Scientist: How does the starting nanobody sit on its target, endoribonuclease L-PSP from Paracoccaceae?

Target: MYHEVIESPEAPLPLGTYTQARKAGNMIFLSGQAPIDPVEGSLAACTPEVQIRQCLKNLAAVARQAGGSLDDVVKVTVFLTDFGDFPIVNRCMAEFFSEPYPARSAVGAVALPAGGAVAIEAIMMLETC

Nanobody: DVQLVESGGGLVQPGGSLRLSCAASGDISTLNYMGWYRQAPGKQRELVATIFRNGKLFYADSVKGRFTISRDNAKNTVYLQMNSLRPEDTAVYYCNAKTAVSDTTLEYYWGQGTLVTVSS

Colleague: It lies mainly against loops. With each chain numbered sequentially, binder Tyr33, Leu47, Thr50, Phe52 and Phe58 gather around target Glu7, Pro9 and Glu10. In CDR3, Leu106 covers target Leu13 and Leu15, while Tyr108 joins framework residues around target Val39. All structures and outcomes here come from computation, not measurement.

Scientist: What happens with Phe52Leu in CDR2 and Leu106Phe?

Colleague: The pair scores above the start and becomes the parent, the design that further swaps build on. Leu52 keeps the contacts with target Glu7 and Pro9. The broader Phe106 adds target Pro14, possibly covering this nonpolar loop better, though neither swap is isolated.

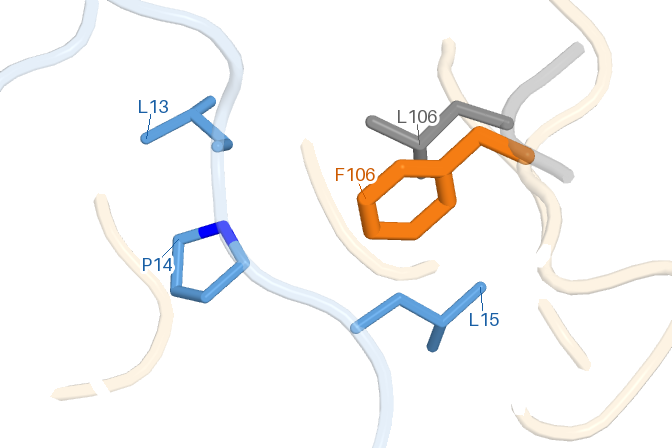
Leu106Phe beside target Leu13, Pro14 and Leu15, with the old side chain gray, the new orange and target residues blue. Here and below, any dashes link polar atoms that lie close in one sampled model; the text follows the consensus of the predictions, so the two can differ.

Scientist: And Tyr33Phe, Arg53Asn and Tyr108Gln?

Colleague: They score far below the parent, with no reliable placement. Tyr33 hydrogen-bonds to target Glu7, and Tyr108 to the backbone of target Pro38, so disturbing either could matter. Binder Arg53 only grazes the surface.

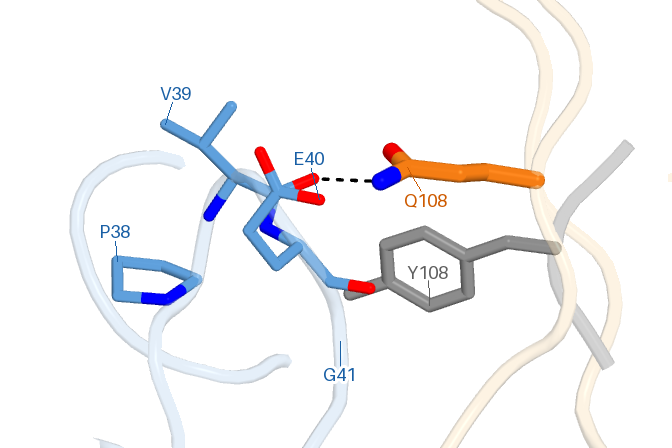
Tyr108Gln beside target Pro38, Val39, Glu40 and Gly41.

Scientist: What about Asp103Tyr with Phe106Leu?

Colleague: That scores about level, so the parent stays. Leu106 gives up target Pro14 and position 103 loses a backbone hydrogen bond to target Gly16. A new bond from Tyr33 to target Pro14's backbone may compensate.

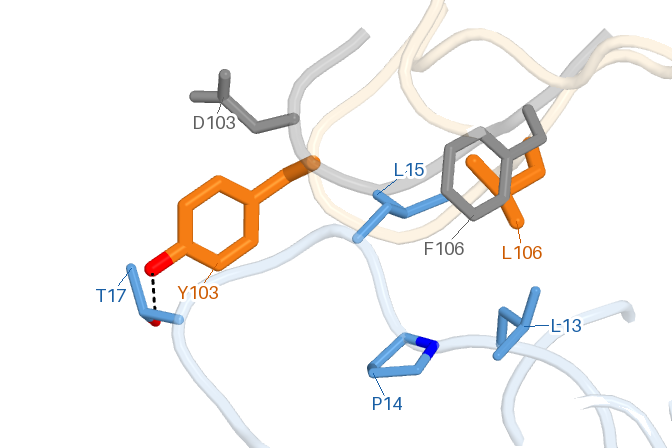
Phe106Leu and Asp103Tyr near target Leu13, Pro14, Leu15 and Thr17.

Scientist: How do Tyr33Gln, Leu52Phe and Phe58Trp fare?

Colleague: This round scores above the parent, and all three carry forward. In CDR2, Trp58 still rests on target Pro9 and Glu10, and its ring NH, which phenylalanine lacks, hydrogen-bonds to target Gln65. That may offset Gln33 losing the bond to target Glu7. Phe52 touches the same residues as leucine.

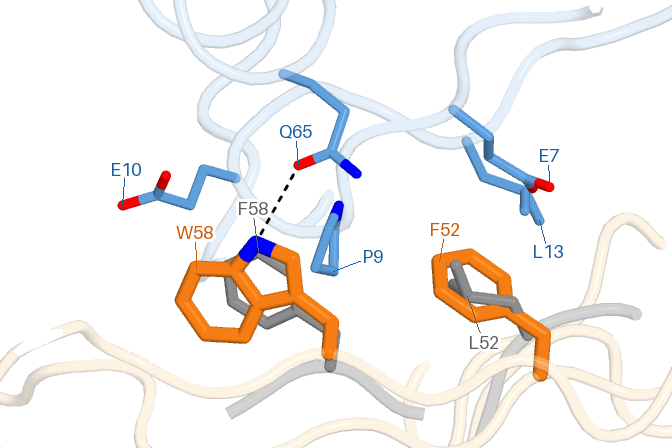
Phe58Trp and Leu52Phe with target Glu7, Pro9, Glu10, Leu13 and Gln65.

Scientist: Then Asn54Asp and Thr99Asn?

Colleague: The result scores above the parent and replaces it. The contacts don't explain why: before and after, position 54 has no lasting partner and 99 only brushes target Leu13.

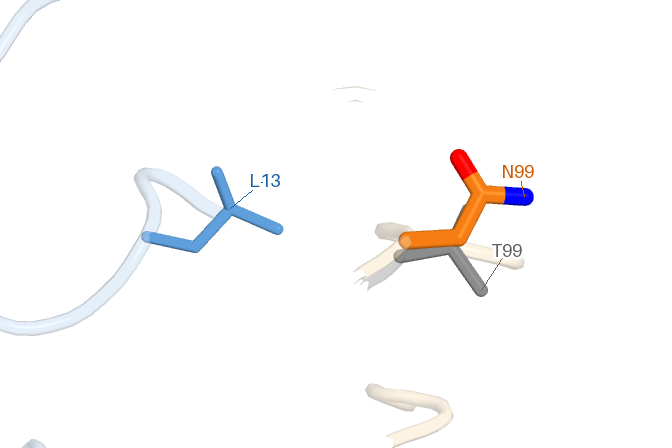
Thr99Asn near target Leu13.

Scientist: What do Trp58Asn and Asn99Ile do?

Colleague: They score far below the parent, and the binding arrangement becomes uncertain. Position 99 is peripheral, so the likelier cause is removing the large ring from target Pro9 and Glu10.

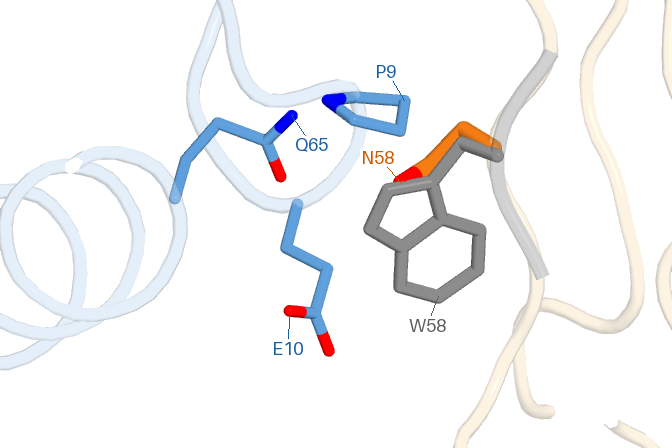
Trp58Asn, laid onto the parent's pose, with target Pro9, Glu10 and Gln65.

Scientist: And Phe52Leu with Tyr108Phe?

Colleague: That scores below the parent. Phe108 still lies along target Val39 to Gly41, but has no hydroxyl to bond with target Pro38's backbone. Binder Asp54 also ends up near target Glu7, where like charges may repel.

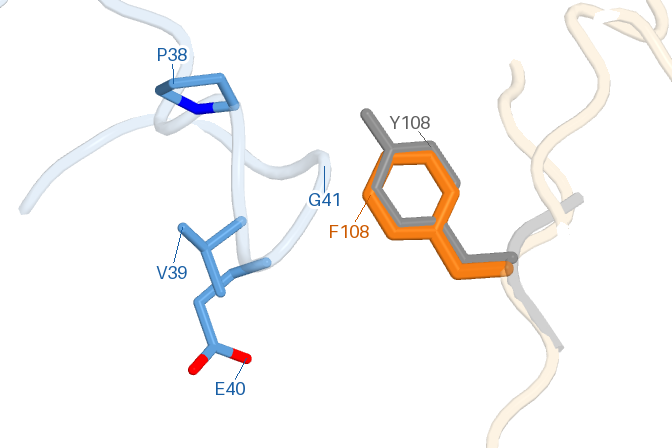
Tyr108Phe beside target Pro38, Val39, Glu40 and Gly41.

Scientist: How about Thr50Arg and Phe106Leu?

Colleague: The variant scores far below the parent and cannot be placed with confidence. Small Thr50 sits against target Pro9, where a long, charged arginine may not fit. Leucine at 106 is tolerated in earlier designs, making it the weaker suspect.

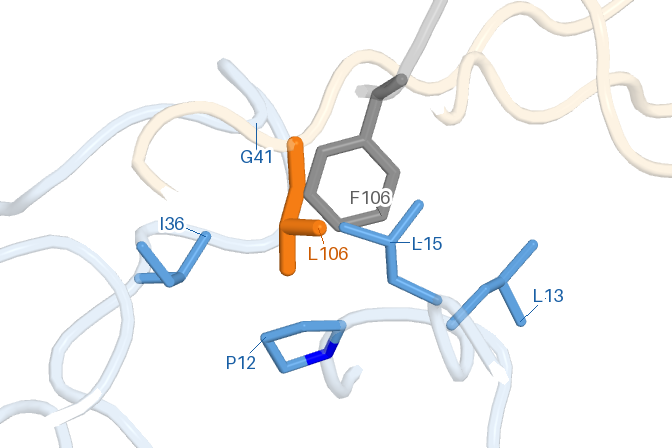
Phe106Leu among target Pro12, Leu13, Leu15, Ile36 and Gly41.

Scientist: What comes of Asn32His, Lys98His and Phe106Trp?

Colleague: Together they score far below the parent. Trp106 gains target Ile36 and a hydrogen bond to target Leu13's backbone, but Gln33 loses its hold on target Pro9 and Leu13. Both histidines are also near that leucine, so the three rings may crowd the site.

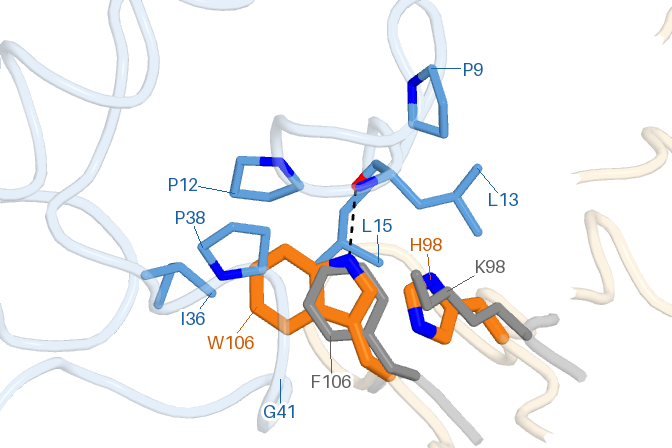
Phe106Trp and Lys98His around target Pro9, Leu13, Leu15, Ile36 and Pro38.

Scientist: And Thr50Tyr with Tyr108Phe?

Colleague: This pair scores far below the parent, leaving no trustworthy pose. It removes the hydroxyl that bonds to target Pro38 and adds bulk beside target Pro9, where room is probably limited.

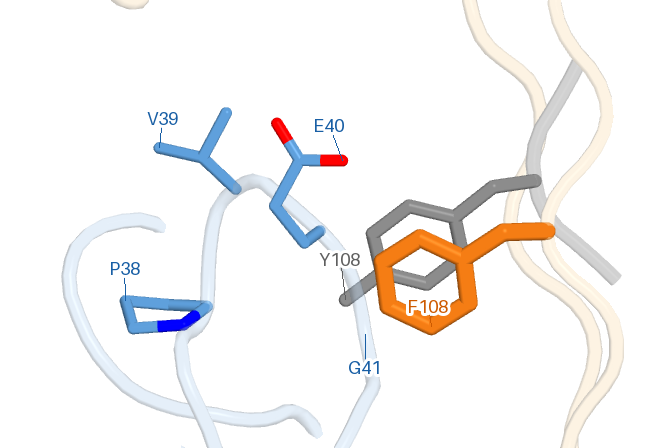
Tyr108Phe against target Pro38 through Gly41.

Scientist: What about Gln33Met, Lys56Met and Phe106Tyr?

Colleague: They score roughly even with the parent and are not kept. Tyr106 hydrogen-bonds to target Leu13's backbone and reaches target Ile36 and Gly41. Met33 retains glutamine's partners, and Met56 stays marginal. The contacts leave the lack of gain unexplained.

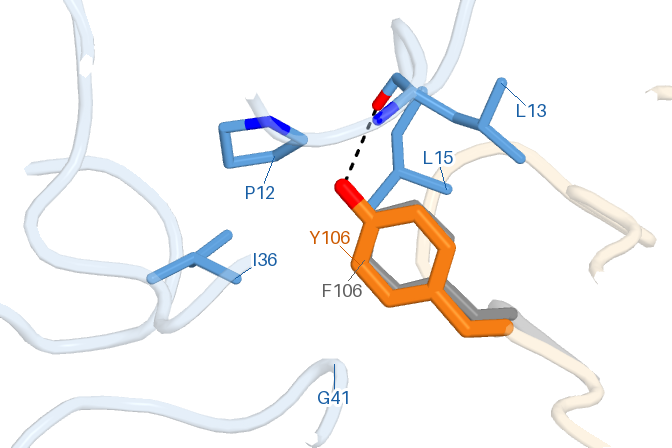
Phe106Tyr among target Pro12, Leu13, Leu15, Ile36 and Gly41.

Scientist: How does a round with Asn32Tyr and Trp58Ser go?

Colleague: It scores far below the parent, with the placement in doubt. Serine is probably too small to replace tryptophan across target Pro9, Glu10 and Gln65, though enlarging binder position 32 beside target Leu13 could also hurt.

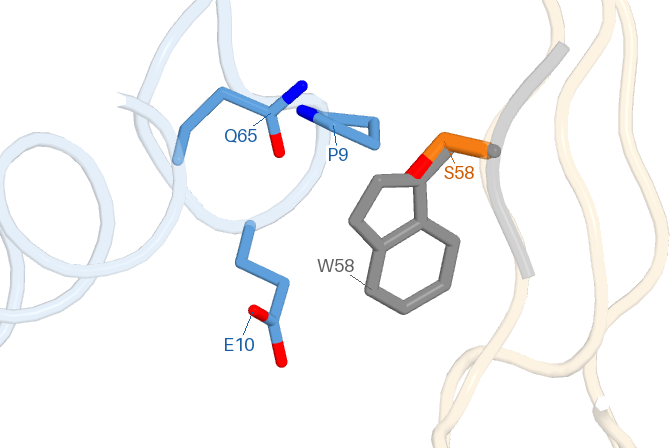
Trp58Ser, superposed on the parent's pose, with target Pro9, Glu10 and Gln65.

Scientist: And Gln33Lys, Ser102Ile and Thr105Ile?

Colleague: These score far below the parent, and no dependable complex emerges. In the parent, both CDR3 positions merely skim target Leu15, whereas Gln33 lies on target Pro9 and Leu13. A charge may be costly against those nonpolar residues, even with target Glu7 nearby.

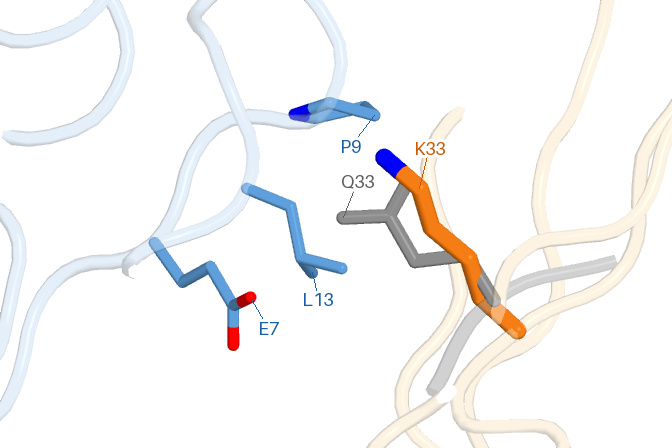
Gln33Lys, laid onto the parent's pose, with target Glu7, Pro9 and Leu13.

Scientist: What of Thr50Leu with Trp58Met?

Colleague: That also scores far below the parent, without a credible pose. Both positions normally meet target Pro9, and both replacements are hydrophobic, which suggests this patch needs a particular shape as well as nonpolar surface.

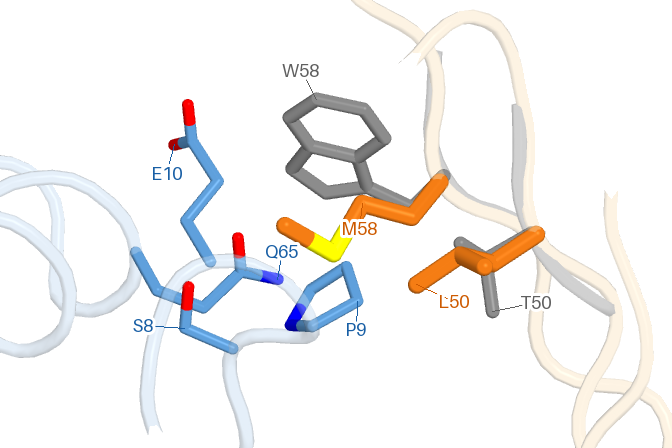
Trp58Met and Thr50Leu, overlaid on the parent's pose, with target Ser8, Pro9, Glu10 and Gln65.

Scientist: And Trp58Phe with Thr105Val?

Colleague: The pair scores below the parent. Phe58 still covers target Pro9 and Glu10 but loses the bond to target Gln65, a plausible cost. Val105 remains at the edge, while Phe106 slips off target Leu13, which may contribute.

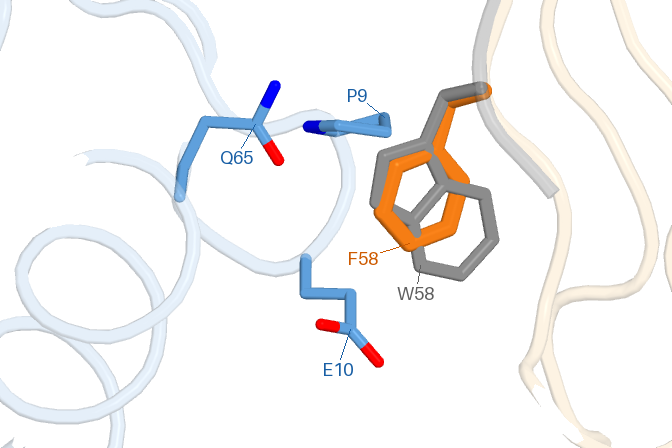
Trp58Phe beside target Pro9, Glu10 and Gln65.

Scientist: What happens with Phe52Trp and Ala100Phe?

Colleague: They score far below the parent. Trp52 finds no new partners, and position 100 trades target Leu13 for Leu15. Although binder Lys56 gains a salt bridge to target Glu7, Asn32 loses target Leu13 and Gln33 loses target Pro9, so the added bulk may displace CDR1.

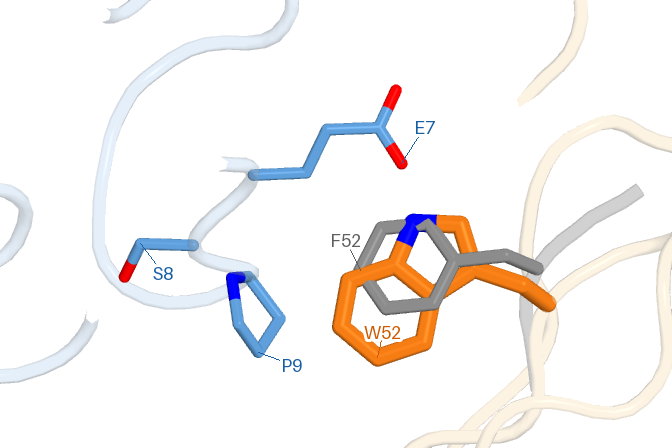
Phe52Trp beside target Glu7, Ser8 and Pro9.

Scientist: And Gln33Tyr with Phe106Tyr?

Colleague: This scores above the parent, and both swaps stay. Tyr33 restores the hydrogen bond to target Glu7 while covering target Pro9 and Leu13. Tyr106 bonds to target Leu13's backbone and adds target Ile36 and Gly41. Each pairs a ring with a hydroxyl that finds a partner, which may explain the gain, but their shares cannot be separated.

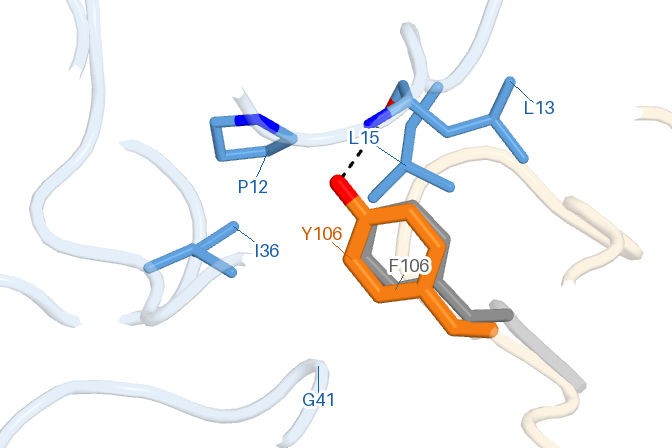
Phe106Tyr with target Pro12, Leu13, Leu15, Ile36 and Gly41.

Scientist: Which design is best overall?

Colleague: That last one, which scores far above the start and has a confidently predicted interface. Its net swaps are Asn54Asp, Phe58Trp, Thr99Asn and Leu106Tyr.

Final design: DVQLVESGGGLVQPGGSLRLSCAASGDISTLNYMGWYRQAPGKQRELVATIFRDGKLWYADSVKGRFTISRDNAKNTVYLQMNSLRPEDTAVYYCNAKNAVSDTTYEYYWGQGTLVTVSS

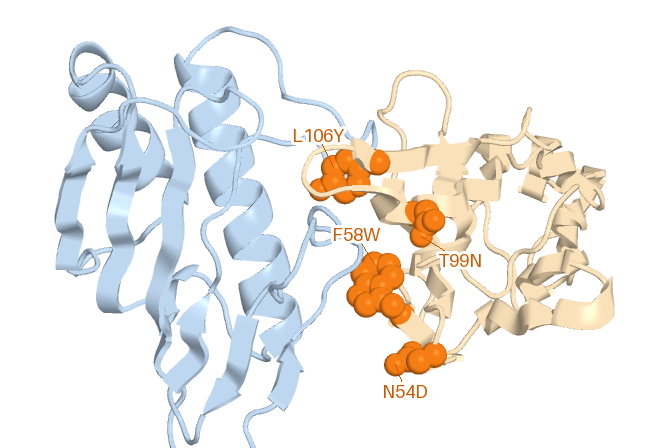
The whole final complex, with the target pale blue, the binder pale orange and side chains that differ from the start as orange spheres.

Scientist: So what does this target want from a binder?

Colleague: The predictions favor aromatic side chains that cover its loops and also donate a hydrogen bond: Tyr33 to target Glu7, Trp58 to target Gln65, and Tyr106 and Tyr108 to the target backbone at Leu13 and Pro38. Around these, they favor a small Thr50 and Phe52 against target Pro9, with framework Tyr37 and Trp110 on target Val39.

Because the swaps come in groups, the cautions are inferences. The predictions disfavor enlarging binder positions 50 or 100, removing the ring at 58, dropping the hydroxyl at 108 and placing lysine at 33. Variants with tryptophan at 52 or 106 also fare poorly, so a larger ring seems useful only where it fits without disturbing its neighbors.